# Recognizing a helical glutamate on a GYD domain protein

A glutamate projects from a helix of the GYD domain-containing protein of a Chloroflexota bacterium, and the light-chain loops of an antibody Fv gather around it. Nearby lie further acidic residues, several arginines and a small hydrophobic patch. All structures and outcomes described here are computed, and none comes from a laboratory measurement.

Target sequence: MATYILRISTTSRGRRMILDDPNVILNTEDEMNITDARIIGLYAVLGDIDFVAILDADDNAAAARFALELGVRAGLRTTTLPAIPIGRLEDRSSHEPQGQSAYTVIGSGAGGGAGAS

Starting Fv: VH: EVQLQESGPSLVKPSQTLSLTCSVTGDSDDVGILSWIRKFPGNKLEYMGYILDQGWTNYHPSLKSRISITRDTSKNQYYLQLNSVTTEDTATYYCASGSLIVWGAGTTVTVSS VL: DIVLTQSPATLSVTPGDSVSLSCRASQSLSRVYHWYQQKSHESPRLLIKYADLLYSGIPSRFSGSGSGTDFTLSINSVETEDFGMYFCQQSKNGLVTFGGGTKLEIK

Binder residues carry H: for the heavy chain or L: for the light chain, and target residues have no prefix. Numbering runs sequentially along each chain, without an antibody numbering scheme.

At the start, the glutamate, E31, hydrogen-bonds with L:H34, L:Y50 and L:S91, while the backbone of CDR-L3 pairs with that of D30 and E31. The heavy chain covers R65, L68, E69, V72 and R73. Each trial modifies the best design so far, called the reference.

## 1. L:K49G and L:G94A

What these replacements produce is much weaker predicted binding. In the reference, framework residue L:K49 only grazes E31, and L:G94 bonds to it backbone to backbone. The variant has no reliable modelled arrangement, so the cause remains unresolved. Neither replacement is kept.

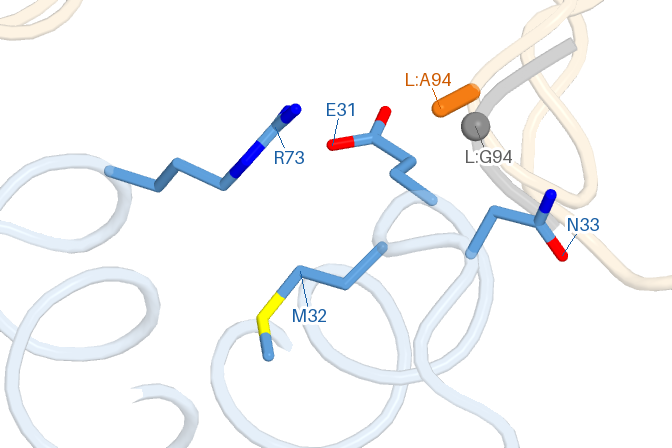
L:G94A beside E31, M32, N33 and R73, with the old side chain gray, the new one orange and target residues blue. Each close-up shows one of several predicted models, with close polar atoms joined by dashes; a bond that most other predictions lack is treated as absent in the text.

## 2. H:Y50F and L:S91G

Against the target, this variant is predicted to perform far worse than the reference. Each replacement deletes a hydroxyl: H:Y50 in CDR-H2 hydrogen-bonds to E69, and L:S91 in CDR-L3 to E31. Depriving carboxylates of partners is a plausible cost, but the new complex is too uncertain to inspect. The reference stands.

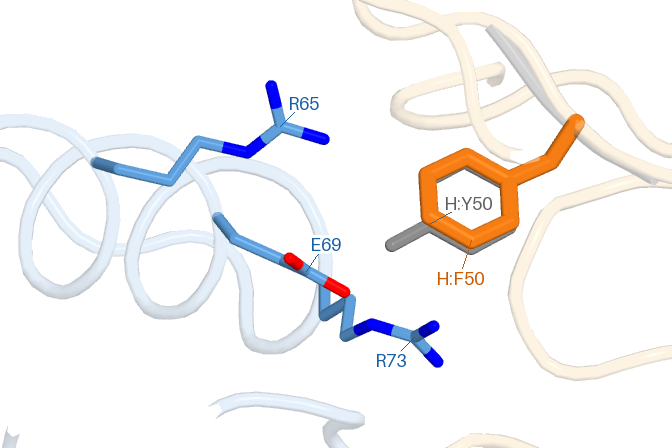
H:Y50F with R65, E69 and R73.

## 3. H:I33V and H:G98N

The call for this pair is that predicted binding is up. In CDR-H1, the shorter valine leaves V72 but stays against R73. In CDR-H3, asparagine hydrogen-bonds to R13, where glycine has no lasting contact. The new bond may outweigh the lost packing, though the effects are not separated. Both replacements enter the reference.

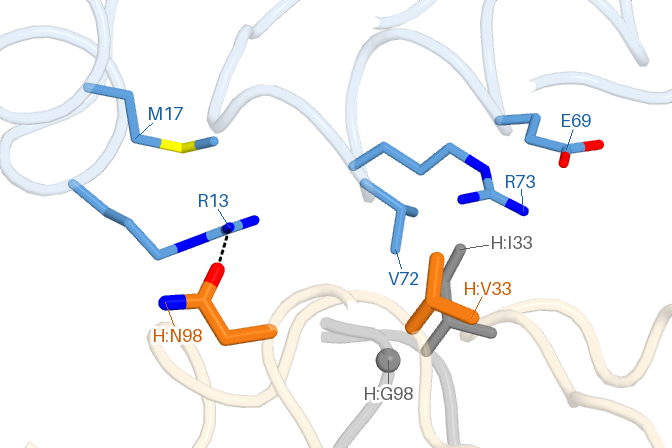
H:I33V and H:G98N with R13, M17, E69, V72 and R73.

## 4. H:N58R and L:K92R

These replacements appear detrimental to modelled binding. H:R58 in CDR-H2 exchanges a glancing contact with N33 for one with R65, and L:R92 in CDR-L3 leaves the edge of D30 to rest on N33. Meanwhile L:N93 loses its backbone bond to D30, and L:V32 leaves N27. The arginines may unsettle the light-chain loops, and both are dropped.

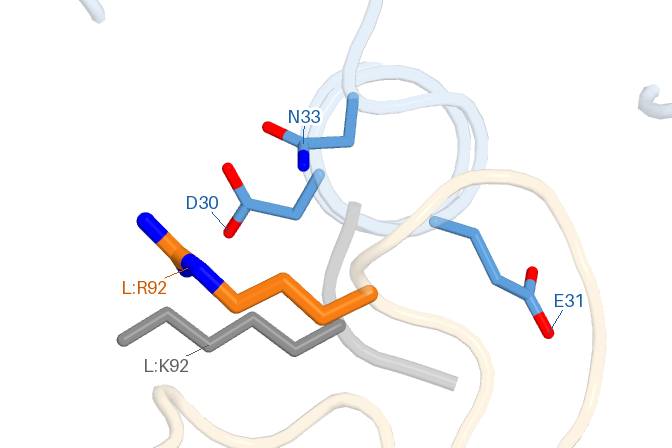
L:K92R with D30, E31 and N33.

## 5. L:S91N and L:N93S

Carrying these CDR-L3 replacements, the binder is expected to attach less firmly. L:N91 still touches E31 but lacks the serine's hydrogen bond, suggesting that polarity needs the proper geometry here. L:S93 gives up the backbone bond to D30 and merely brushes N33, while L:V32 loses N27. The reference is unchanged.

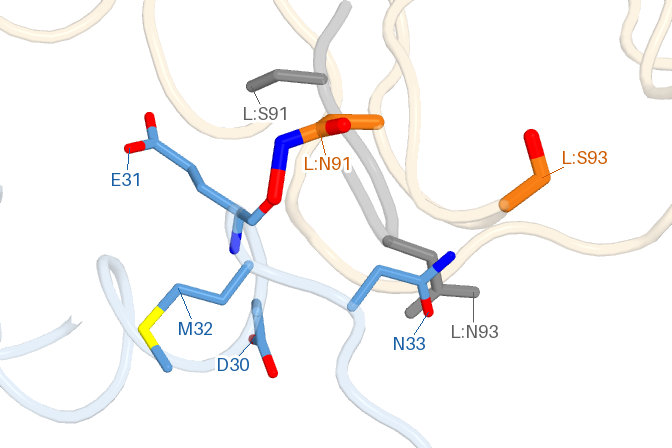
L:S91N and L:N93S with D30, E31, M32 and N33.

## 6. H:D30E and L:L53I

Relative to the reference, this pair strengthens the predicted association. In CDR-H1, aspartate scarcely reaches R13, whereas glutamate, a methylene longer, lies against it and forms a salt bridge with R16. In CDR-L2, isoleucine meets D21 as leucine does. L:S30 also recovers its starting hydrogen bond to D30. Better charge pairing may contribute, and both replacements are kept.

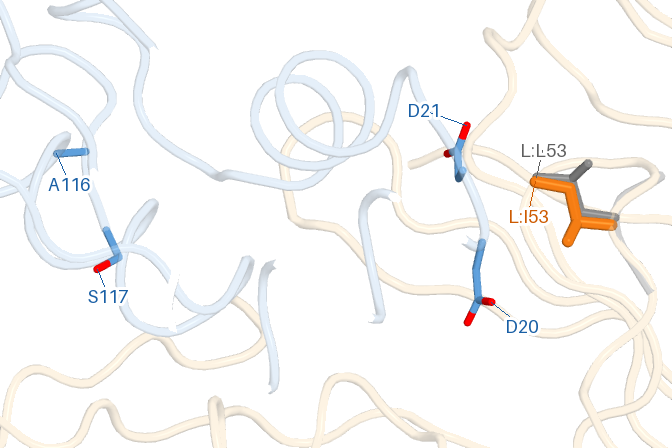
L:L53I with D20, D21, A116 and S117.

## 7. H:Q54I and H:W56T

These CDR-H2 replacements produce weaker computed binding. Isoleucine adds V72 to the glutamine's contact with L68, but threonine cannot replace the broad indole lying across R65 and L68. Bonds form from H:Y50 to R73 and L:K49 to D20, while those from H:N98 to R13 and L:H34 to E31 disappear. Lost aromatic coverage is a likely cost, and the pair is set aside.

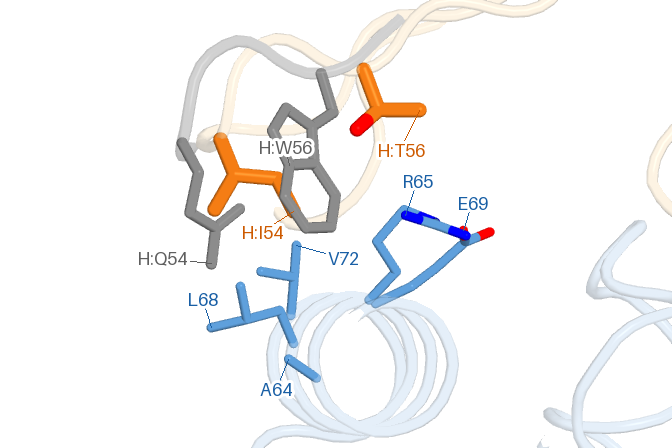
H:Q54I and H:W56T with R65, L68, E69 and V72.

## 8. H:E30D and L:G94K

In the prediction, this variant fares far worse than the reference. H:D30 keeps R13 but loses the R16 salt bridge. L:K94 retains the backbone bond to E31, touches M32 and pairs with E69, which H:Y50 no longer contacts. The long lysine may disturb the junction between the chains despite its salt bridge. Neither replacement is retained.

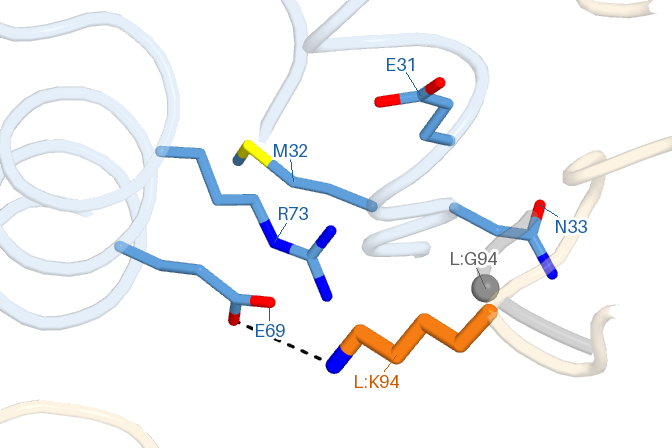
L:G94K with E31, M32, N33, E69 and R73.

## 9. L:S30K and L:K92L

For this pair, computed binding is up. In CDR-L1, lysine turns the serine's hydrogen bond with D30 into a salt bridge with added packing. L:L92, like the lysine it replaces, only skims D30, and H:D53 gains contact with V72. Positive charge seems better placed in CDR-L1, although neither change is tested alone. Both are carried forward.

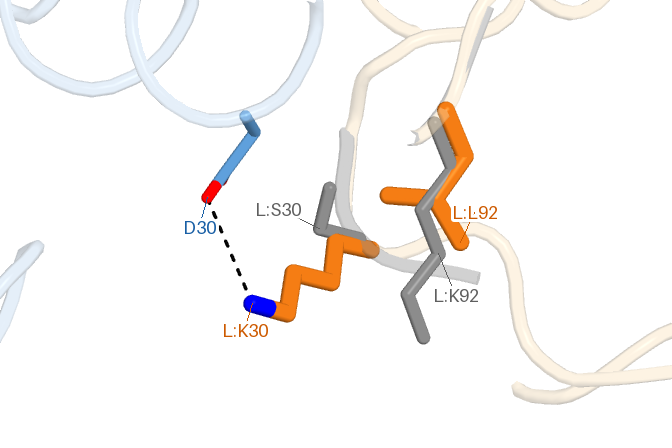
L:S30K and L:K92L with D30.

## 10. H:S99Q and L:G94N

Together these replacements appear harmful to predicted binding. H:Q99 in CDR-H3 reaches M17, where serine only grazes R73. L:N94 keeps the backbone bond to E31, touches N33 and hydrogen-bonds to R73. L:K49 gains a salt bridge to D20, while H:Y50 loses its packing against E69. These contacts do not readily explain the decline, and the reference stands.

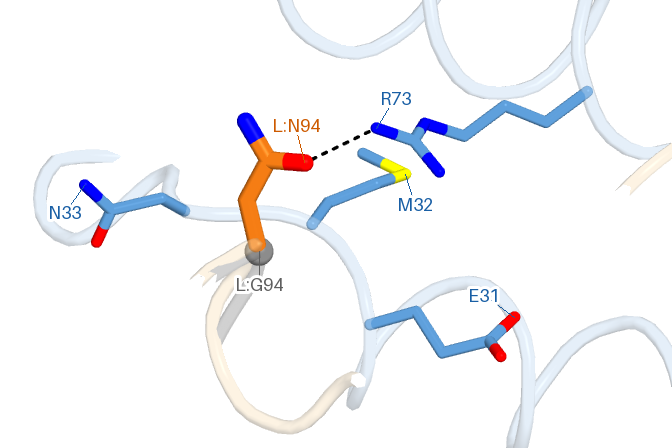
L:G94N with E31, M32, N33 and R73.

## 11. H:Q54I and H:I101D

With these replacements, the binder is expected to attach more firmly. H:I54 trades the glutamine's contact with L68 for a nonpolar match with V72, this time with H:W56 present. The CDR-H3 position has no stable target contact as either isoleucine or aspartate.

H:Y50 switches its hydrogen bond from E69 to R73, L:K49 pairs with D20, and H:N98 loses its bond to R13. Credit cannot be divided, but the result points to tryptophan removal as the likelier liability in trial 7. Both replacements join the reference.

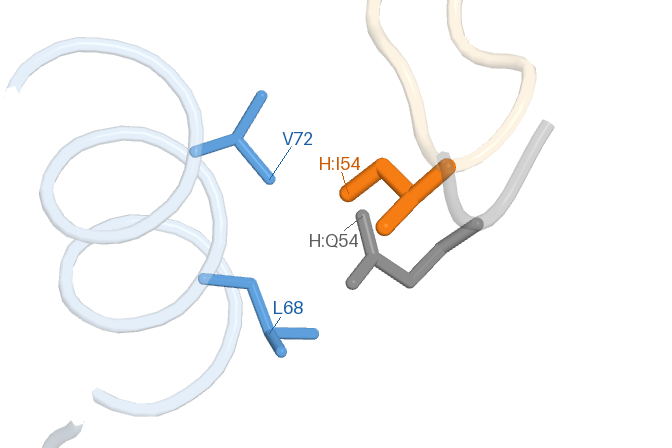
H:Q54I with L68 and V72.

## 12. L:K30N and L:S91Y

Compared with the reference, this pair greatly weakens the modelled association. L:N30 touches D30 and bonds to N33 but forfeits the salt bridge. L:Y91 stays against E31, exchanging the serine's hydrogen bond for a backbone bond to N33. H:Y50 returns to E69 and L:K49 shifts from D20 to E31, suggesting that the interface rearranges, perhaps around the bulky ring. Both changes are discarded.

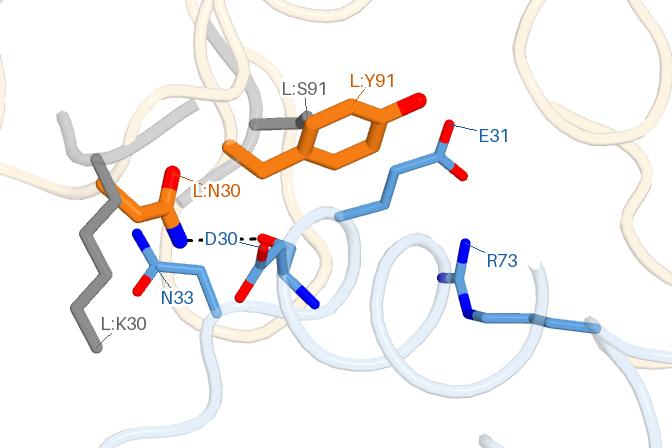
L:S91Y and L:K30N with D30, E31, N33 and R73, the old binder laid onto the new pose.

## 13. H:N98Q and L:Y50K

The predicted result of these replacements is weaker binding. H:Q98 leaves the fringe of R13 to lie against R73 and bond to its backbone. In CDR-L2, lysine keeps N27 but abandons the tyrosine's packing and hydrogen bond with E31 for a salt bridge with D21. L:H34 also loses its E31 bond. The new contacts apparently fail to compensate, and the reference remains.

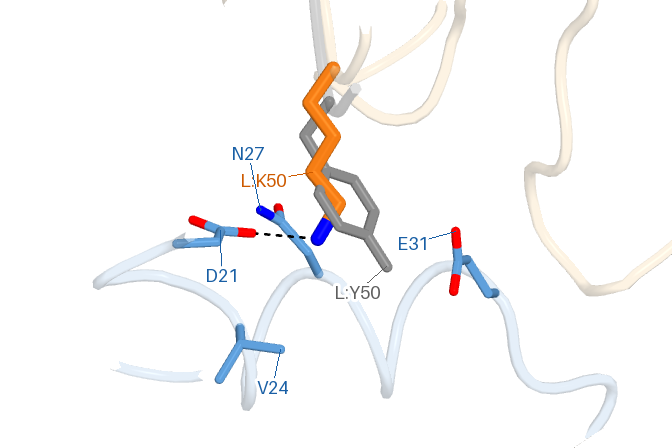
L:Y50K with D21, V24, N27 and E31.

## 14. L:V32L and L:G94N

This variant is predicted to perform about on par with the reference. Leucine in CDR-L1 keeps N27 and D30 but loses E31, as does L:H34. L:N94 preserves the backbone bond and adds a hydrogen bond to R73, while L:N93 meets N33. Gains and losses may cancel, and glycine is evidently not indispensable here. The pair is not adopted.

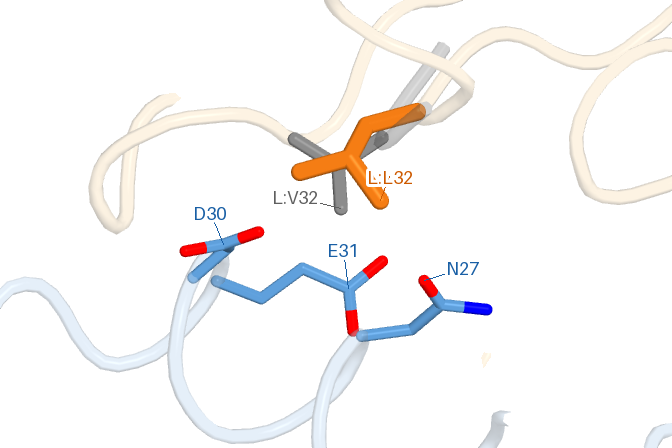
L:V32L with N27, D30 and E31.

## 15. H:L52D and L:S91R

The call here is that predicted binding is sharply down. In the reference, H:L52 in CDR-H2 rests against E69, V72 and R73, and L:S91 bonds to E31. Aspartate could repel E69, and arginine may be too large for the serine's place despite its complementary charge. With no dependable arrangement for the variant, both ideas remain conjecture. Neither change is kept.

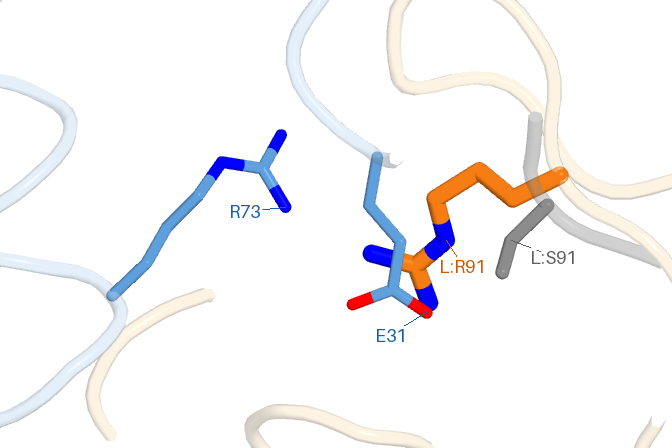
L:S91R with E31 and R73, the variant laid onto the earlier design's pose.

## 16. L:Y50F and L:L92F

These replacements appear unfavorable for computed binding. L:F50 preserves ring packing against N27 and E31 but cannot hydrogen-bond to the carboxylate. L:F92 contacts D30, as leucine does in the current reference, and L:V32 loses N27. The missing hydroxyl is the most direct explanation, though it is not isolated. The reference holds.

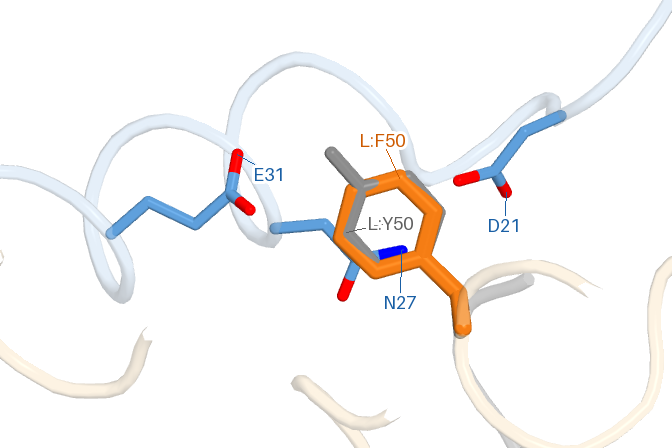
L:Y50F with D21, N27 and E31.

## 17. H:Y50K and L:Y50F

Bearing this pair, the binder is expected to hold the target less firmly. H:K50 replaces a hydrogen bond to R73 with a nearby like charge, and L:F50 again lacks the bond to E31. H:V33 loses R73, L:V32 loses N27 and L:H34 loses E31. Repulsion and lost hydrogen bonding may both contribute, and the variant is dropped.

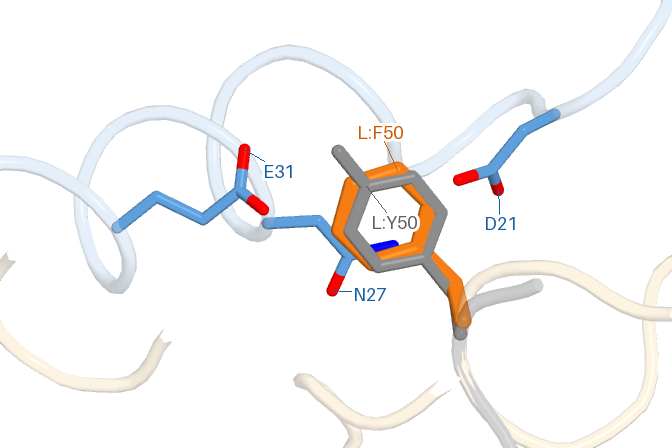
L:Y50F beside D21, N27 and E31.

## 18. H:E30D and L:L95Q

Relative to the reference, these replacements leave the predicted association essentially unaltered. H:D30 loses a backbone hydrogen bond to R13 but keeps the packing and, this time, the R16 salt bridge. The CDR-L3 position makes no steady contact with either side chain. Since aspartate can serve here, L:G94K becomes the stronger suspect in trial 8. The reference is retained.

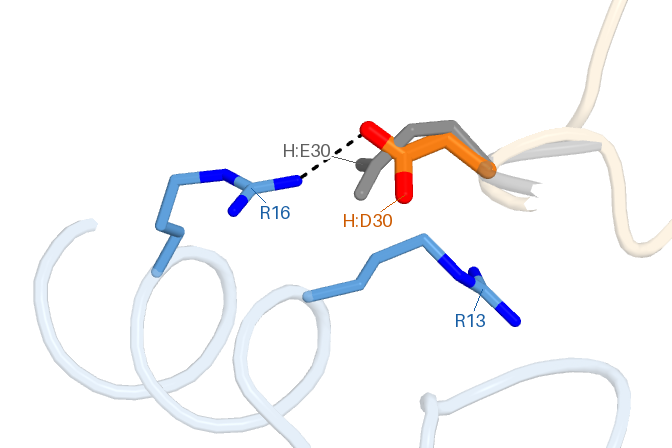
H:E30D with R13 and R16.

## The resulting design and the target's preferences

The best design overall comes from trial 11. It carries H:D30E, H:I33V, H:Q54I, H:G98N, H:I101D, L:S30K, L:L53I and L:K92L. Its interface is confidently modelled, and its predicted binding is far better than at the start.

Final Fv: VH: EVQLQESGPSLVKPSQTLSLTCSVTGDSDEVGVLSWIRKFPGNKLEYMGYILDIGWTNYHPSLKSRISITRDTSKNQYYLQLNSVTTEDTATYYCASNSLDVWGAGTTVTVSS VL: DIVLTQSPATLSVTPGDSVSLSCRASQSLKRVYHWYQQKSHESPRLLIKYADILYSGIPSRFSGSGSGTDFTLSINSVETEDFGMYFCQQSLNGLVTFGGGTKLEIK

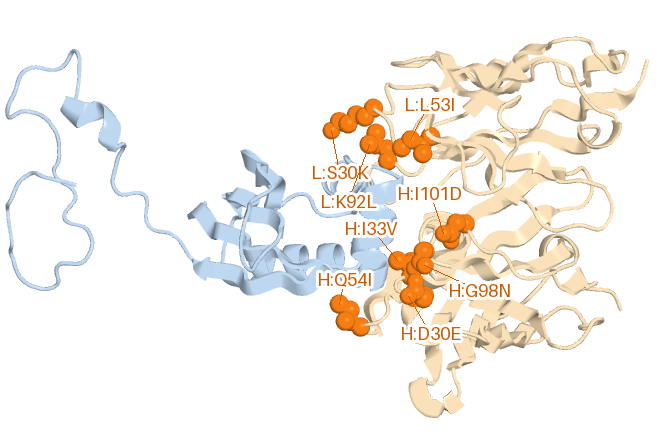
The final complex, with the target pale blue, the binder pale orange and side chains that differ from the start as orange spheres.

The predictions favor hydroxyl donors around E31: a small one at L:S91 and an aromatic one at L:Y50, supported by L:H34 and the packing of L:V32. Every variant that replaces either hydroxyl residue fares worse, though always alongside another change. The backbones of L:N93 and L:G94 complete the grip on D30 and E31.

Around this center, the favored charges are complementary, with L:K30 facing D30, L:K49 facing D20 and an acidic side chain such as H:E30 facing R13 and R16. The helix from R65 to R73 suits nonpolar and aromatic cover from H:V33, H:L52, H:I54 and H:W56, with H:Y50 supplying a hydrogen bond.

The predictions discourage bulk in place of L:S91, lysine in place of L:G94 or H:Y50, an acid in place of H:L52 and a small residue in place of H:W56. They favor new salt bridges where these leave the hydrogen bonds around E31 and the neighboring packing intact.